Biochemist: The target is an RcnB family protein from Sphingomonas rhizophila, and the binder is a 94-residue minibinder.

The target sequence: MSRVFRETRRDMTVRDRWNSDWRNDRRYDWRRYRDYNRSLFYLGSYYDPFGYGYNRFQIGWSLWPSYYGQNYWINDPWQYRLPPAYGPYRWVRYWDDALLVNVYTGEVVDVLYSFFW

The starting binder: MAKYKITRLELEGLKYQAAHETKKALRNVASADSIEEAIKYAKMAESRLKLLKELEGVKGTISDSVFEMARKIMKESKHGSFDLLEKRLKKQNQ

The two are predicted to dock like this:
Amino acid sequence: MSRVFRETRRDMTVRDRWNSDWRNDRRYDWRRYRDYNRSLFYLGSYYDPFGYGYNRFQIGWSLWPSYYGQNYWINDPWQYRLPPAYGPYRWVRYWDDALLVNVYTGEVVDVLYSFFW
Amino acid sequence: MAKYKITRLELEGLKYQAAHETKKALRNVASADSIEEAIKYAKMAESRLKLLKELEGVKGTISDSVFEMARKIMKESKHGSFDLLEKRLKKQNQ
Repeated sequence: MSRVFRETRRDMTVRDRWNSDWRNDRRYDWRRYRDYNRSLFYLGSYYDPFGYGYNRFQIGWSLWPSYYGQNYWINDPWQYRLPPAYGPYRWVRYWDDALLVNVYTGEVVDVLYSFFW
Repeated sequence: MAKYKITRLELEGLKYQAAHETKKALRNVASADSIEEAIKYAKMAESRLKLLKELEGVKGTISDSVFEMARKIMKESKHGSFDLLEKRLKKQNQ
């Protein structure tokens, strides 16, 4: 019923977790924005840090640190109409996907498949 | 019997994951609500630590037994990077 009575031991983890509510915010309508700005989303060749092929990483999976080294960071998420990443999170490029990764644990907490060309 | 050539970067990835899983299991021991739960997490911590110790002895090749140990732990823990390593290593021995 009331949030005031929720367990105190849980509120720290719930408040710190990323969620996908940004997808309902018109500021981050990246799909429409991409349709009008196609060349911006063409990033060129991707070089896997291990020489591996593509794996469709899912929310809740962990990545090895080389996948979110600074060379793979999306430094300006707004350029692609993605929300800012705060705290432990960073948007990274993975092949044509955009992944939101916790850079202290490697956990994928959000993903946009086939975001780039 | 079988041995797999593993790159330095791949080995560092496995070591990182084994260490991370060990720390997570130990935190779960500390927060366990019962003795039975604590024993469960302690056994998990033990297996992850054993893998880490084996990986620290690796010199460019990984034995089948160490690789199988890694596979069991990494499949339990949803590590997609291990799936890609596994695919590469299986191609190596065809």

What is the site like?

Structural biologist: It is rich in aromatic loop residues, including the target's Phe50, Tyr52, Phe57 and Trp64. The binder meets it with helix 1, helix 4 and the loop leading into helix 4. All the structures and shifts in binding here come from computation, not experiment.

Biochemist: Each mutant is compared with the parent, the best design so far. What does E10I do?

Structural biologist: Predicted binding is greatly reduced. In the parent, Glu10 on helix 1 lies against target Tyr52 and hydrogen-bonds to it. Isoleucine cannot make that bond, which may explain the loss, though the mutant has no reliable pose to inspect.

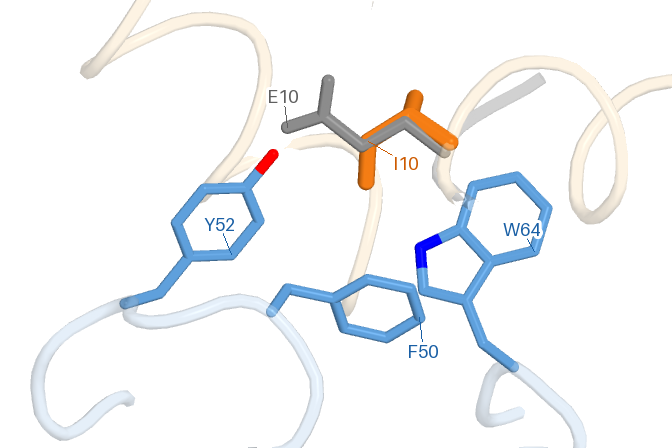
E10I, with the old side chain in gray, the new one in orange, and target Phe50, Tyr52 and Trp64 in blue. Here and below, any dashes link polar atoms that lie close in one sampled model; the description keeps to bonds found in a majority of the models.

Biochemist: And Y16M, further along helix 1?

Structural biologist: It ranks far worse. The binder's Tyr16 rests on target Pro65 and hydrogen-bonds to the backbone of target Tyr104. Methionine has neither the ring nor the hydroxyl, and either could matter, but this mutant cannot be placed with confidence.

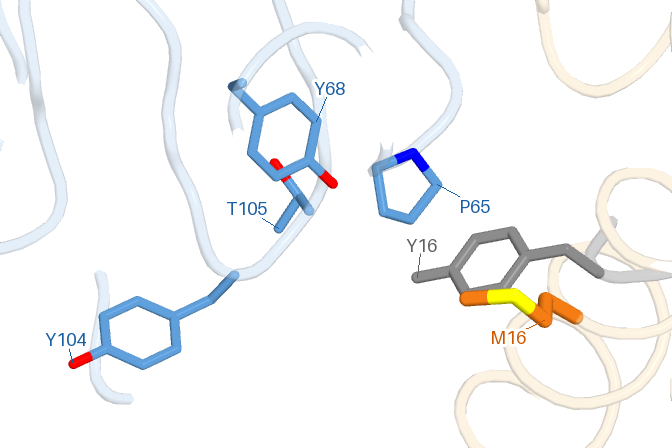
Y16M beside target Pro65, Tyr68, Tyr104 and Thr105.

Biochemist: What about G13K with Q17K?

Structural biologist: The pair sharply reduces predicted binding. On the parent's helix 1, Gly13 just grazes target Trp64, while Gln17 lies against it. Long, charged lysines might crowd that ring, but the pose is uncertain and I cannot separate their effects.

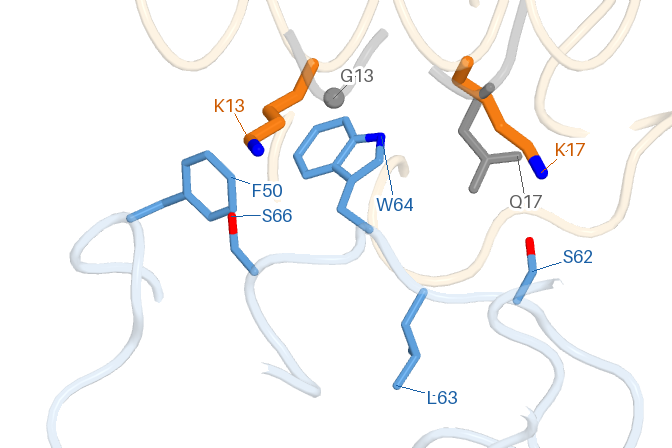
G13K and Q17K near target Phe50, Ser62, Trp64 and Ser66.

Biochemist: How does R88M fare?

Structural biologist: It ranks worse. Arg88, on the binder's helix 4, leans on target Tyr52. Arginine's flat, positive tip suits an aromatic ring, and methionine may be a poor substitute, although no dependable pose emerges to show that.

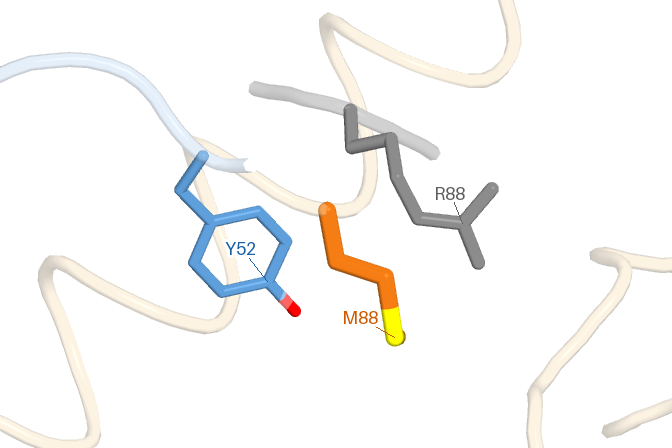
R88M and target Tyr52, with the mutant laid onto the parent's pose.

Biochemist: And L9F together with R88L?

Structural biologist: Predicted binding is much reduced. The parent's Leu9, on helix 1, contacts target Phe50. A bulkier ring may not fit there, and leucine at binder position 88 again removes the charge beside target Tyr52. With the docking unresolved, either mutation could be responsible.

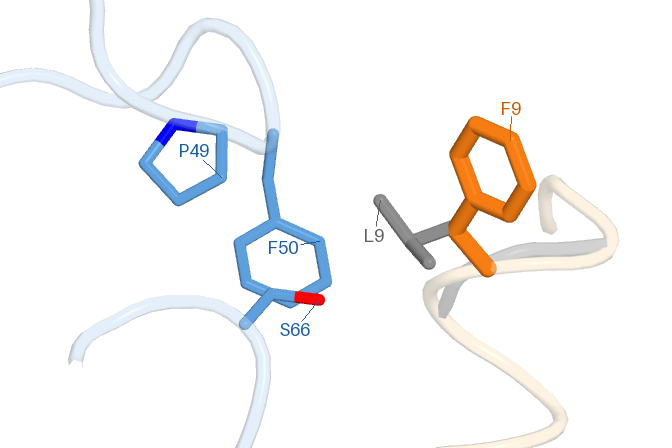
L9F superposed on the parent's pose, near target Pro49, Phe50 and Ser66.

Biochemist: What happens with F82I and L84V, both in helix 4?

Structural biologist: That mutant ranks far worse. Binder Phe82 only brushes target Trp64, whereas Leu84 nestles among target Tyr52, Asn55 and Phe57. Valine may be too short to fill that space, but there is no trustworthy pose, and neither mutation appears alone.

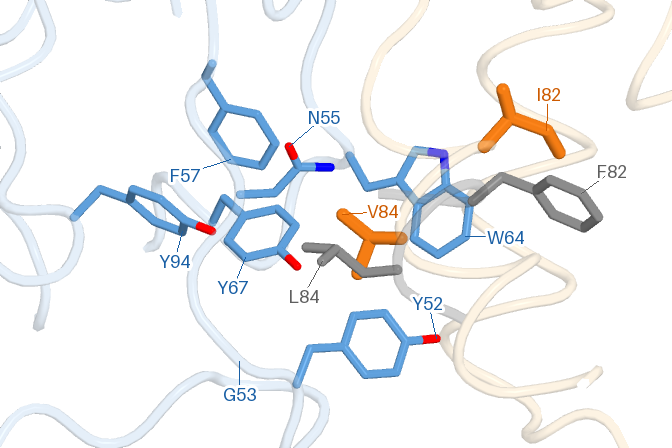
L84V and F82I with target Tyr52, Asn55, Phe57 and Trp64.

Biochemist: What about G80I, at the start of that helix?

Structural biologist: Predicted binding is improved, and this becomes the parent. The backbone of binder Gly80 hydrogen-bonds to target Asn55. Ile80 instead packs against target Phe57 and Trp61 and makes a backbone-to-backbone hydrogen bond with target Ser62. Covering those rings with a hydrophobic side chain plausibly helps.

Helix 1 changes its contacts too. Gln17 trades packing on target Trp64 for a hydrogen bond to it, Tyr16 loses its bond to target Tyr104, and His20 leaves target Thr105.

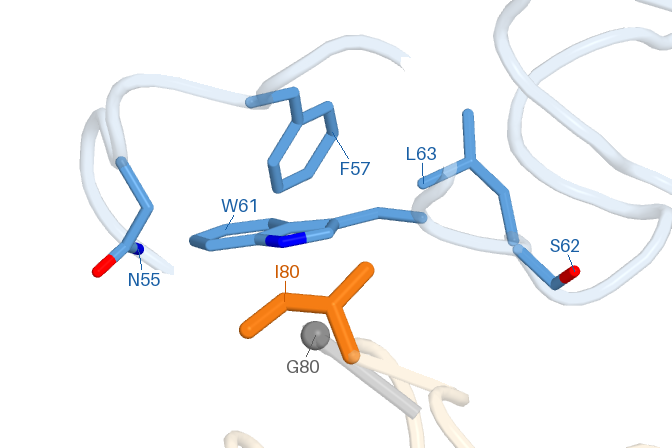
G80I among target Asn55, Phe57, Trp61 and Ser62.

Biochemist: On that parent, what do H20F and H79N do?

Structural biologist: Together they rank better, and both are carried forward with Ile80. Binder His20 has no steady contact, but Phe20 reaches target Thr105, perhaps because a less polar ring suits threonine's methyl group. In the binder's loop, Asn79 keeps histidine's contact with target Ser62 and adds a hydrogen bond to target Trp64. The gain could come from either or both.

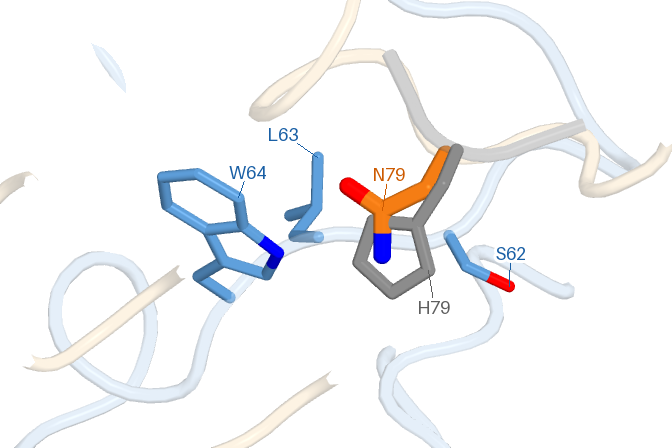
H79N next to target Ser62, Leu63 and Trp64.

Biochemist: How about G13E with V29A?

Structural biologist: It ranks far worse. Where binder Gly13 hardly meets target Trp64, Glu13 presses on target Phe50 and Trp64 and hydrogen-bonds to the side chain and backbone of target Ser66. However, binder Leu14 and Gln17 lose their contacts with target Trp64, and Asn79 comes off target Ser62. Binder position 29, on helix 1, has no lasting contact before or after.

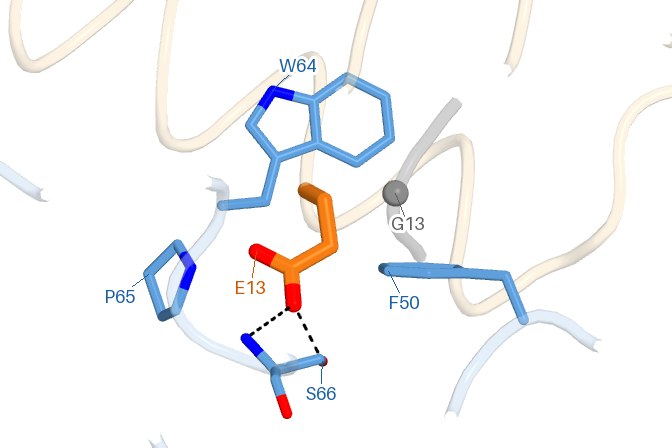
G13E with target Phe50, Trp64, Pro65 and Ser66.

Biochemist: And G13E with K59D?

Structural biologist: Again, predicted binding is greatly reduced. Binder Glu13 makes the same new contacts and also touches target Pro65, while Leu14 loses target Trp64. Position 59, in a binder loop, engages the target steadily as neither lysine nor aspartate.

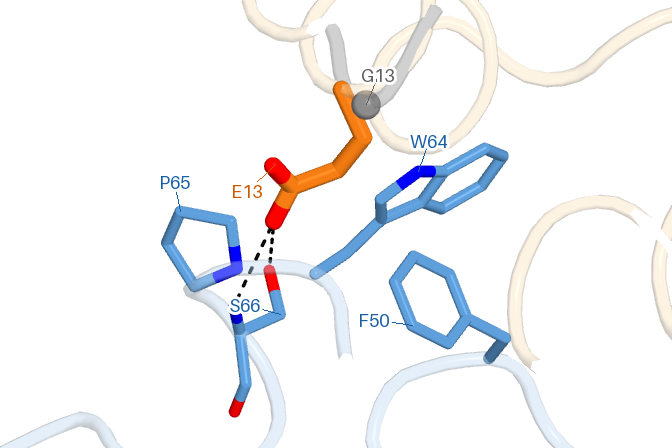
G13E in this mutant, near target Phe50, Trp64, Pro65 and Ser66.

Biochemist: What does G13E do alone?

Structural biologist: It ranks far worse, so it is enough to account for both double mutants. Glu13 still reaches target Phe50, Trp64 and Ser66, while binder Leu14 and Gln17 let go of target Trp64, and Asn79 of target Ser62. My inference is that glycine leaves room for the tryptophan, whereas glutamate disturbs its neighbours and puts a charge among aromatic rings.

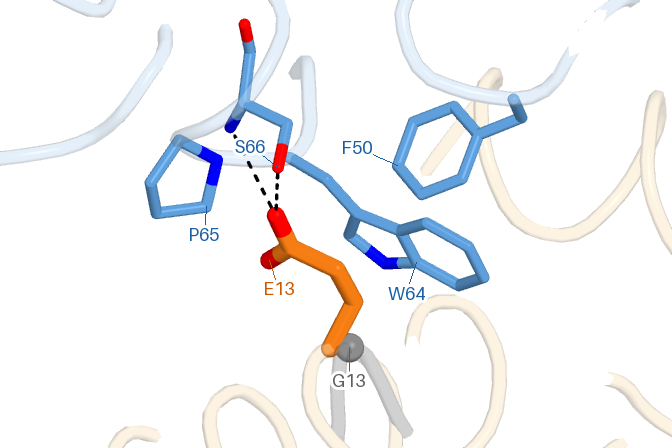
G13E by target Phe50, Trp64 and Ser66, with the parent laid onto the mutant's pose.

Biochemist: And G13E combined with M74F?

Structural biologist: This too ranks far below the parent. Binder position 74, on helix 3, makes no steady contact with either side chain. Glu13 behaves as it does alone, binder Gln17 swaps its hydrogen bond to target Trp64 for packing, and Asn79 loses target Ser62. Binder Leu14 keeps its contact here, so losing that cannot be the whole explanation for G13E.

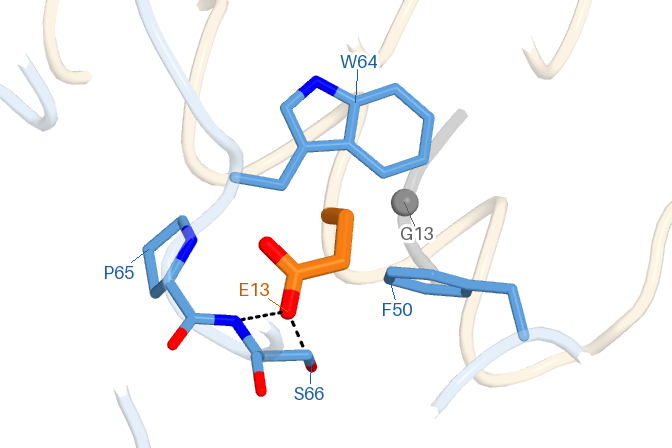
G13E alongside target Phe50, Trp64, Pro65 and Ser66.

Biochemist: What comes of L9G plus E10M?

Structural biologist: A large reduction in predicted binding. In this parent, Leu9 and Glu10 both touch target Phe50, and Glu10 also lies against target Tyr52 and hydrogen-bonds to it. The mutations remove a hydrophobic side chain and a hydrogen-bonding group at once. Either loss might matter, and the mutant's placement is uncertain.

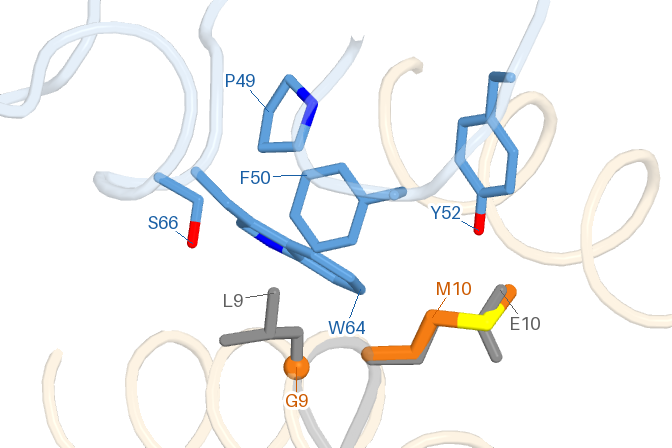
E10M and L9G laid onto the parent's pose, near target Phe50, Tyr52 and Trp64.

Biochemist: What about the reversion I80G?

Structural biologist: Predicted binding is essentially unchanged, and the parent keeps Ile80. Gly80 gives up the packing on target Phe57 and Trp61, but retains the backbone bond to target Ser62 and regains the one to target Asn55.

Binder Asn79 now hydrogen-bonds to target Ser62 instead of packing there, and lies against target Trp64. That tryptophan gains a bond from the backbone of binder Gly13 and loses the one from Gln17. These adjustments may compensate, so isoleucine's advantage seems to depend on its surroundings.

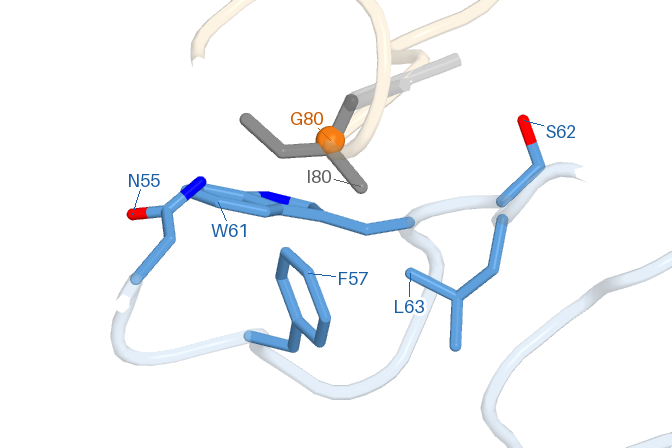
I80G among target Asn55, Phe57, Trp61 and Ser62.

Biochemist: And next door, S81N?

Structural biologist: It ranks far worse. Binder Ser81 sits against target Trp64 and hydrogen-bonds to its backbone. The mutant docks differently, with Asn81 bonding to the backbones of target Tyr47 and Asp48 and touching target Pro49. The larger amide probably does not fit where serine does.

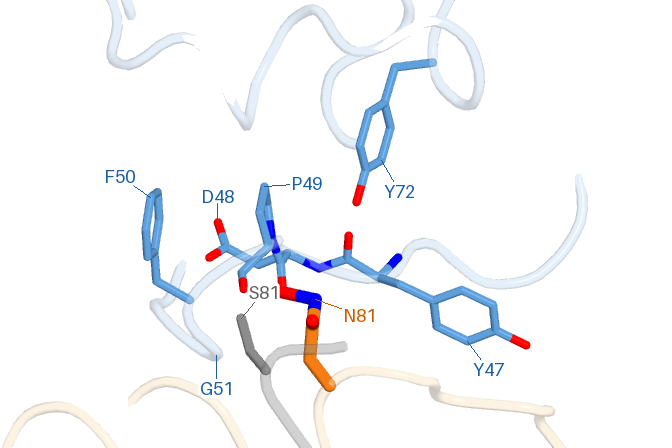
S81N near target Tyr47, Asp48 and Pro49, with the parent laid onto the mutant's pose.

Biochemist: How do E10F and I80V fare together?

Structural biologist: Predicted binding is strongly reduced, and no convincing pose emerges. Phenylalanine cannot reproduce the hydrogen bond from binder Glu10 to target Tyr52, and valine offers target Phe57 and Trp61 less surface than isoleucine. Since this parent tolerates glycine at position 80, I suspect E10F, but the pair does not isolate it.

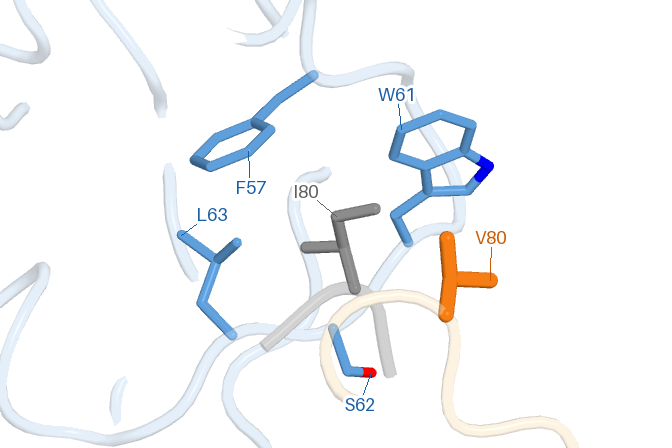
I80V superposed on the parent's pose, beside target Phe57, Trp61 and Ser62.

Biochemist: What does Y16M do in the current parent?

Structural biologist: It ranks worse. Met16 rests on target Pro65 as tyrosine does, and binder Phe20 gains contacts with target Pro65 and Tyr104. But binder Arg88 loses target Tyr52, Asn79 loses target Ser62, and Gln17 packs on target Trp64 instead of hydrogen-bonding to it. Tyr16 has no bond to target Tyr104 in this parent, which suggests that its ring matters in itself.

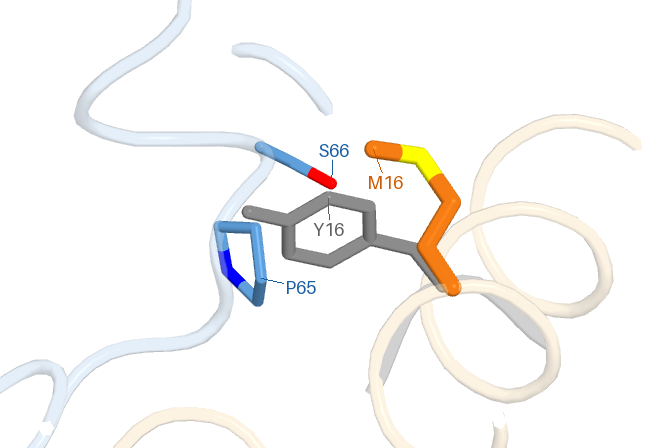
Y16M by target Pro65 and Ser66, with the parent laid onto the mutant's pose.

Biochemist: Which design comes out best overall?

Structural biologist: The one carrying H20F, H79N and G80I. It ranks far better than the start, and its interface is predicted with confidence.

Its sequence: MAKYKITRLELEGLKYQAAFETKKALRNVASADSIEEAIKYAKMAESRLKLLKELEGVKGTISDSVFEMARKIMKESKNISFDLLEKRLKKQNQ

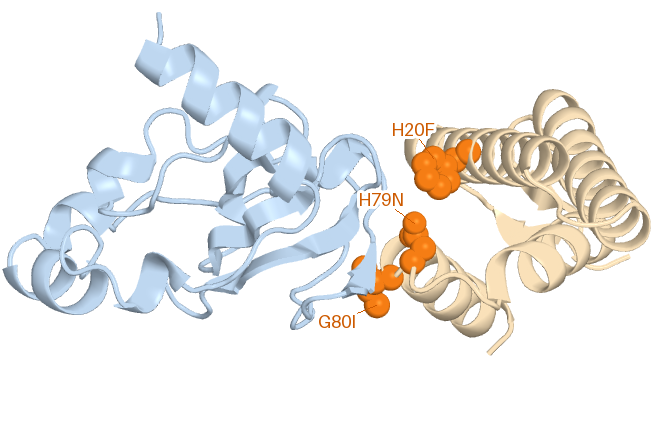
The final complex, with the target in pale blue, the binder in pale orange, and side chains that differ from the start as orange spheres.

Biochemist: So what does this target want from a binder?

Structural biologist: The predictions favor surrounding target Trp64, with packing from binder Leu14, Phe82 and Leu85 and hydrogen bonds from Gln17, Asn79 and a small Ser81. Target Phe50, Tyr52 and Phe57 are covered by leucines at binder positions 9 and 84, a hydrogen-bonding glutamate at 10 and arginine at 88. Aromatic rings at binder positions 16 and 20 meet target Pro65 and Thr105, while the backbone at 78 and 80 pairs with target Ser62.

Single mutants support keeping the binder's Glu10, Gly13, Tyr16, Ser81 and Arg88. Ile80 helps in the starting design but is dispensable once Phe20 and Asn79 are present, and the other preferences rest on paired mutations or contacts alone.

The predictions disfavor large charged residues at binder position 13, hydrophobic replacements at 10 or 88, methionine at 16 and asparagine at 81. They favor leaving room around target Trp64, even when a bigger side chain would make new contacts there.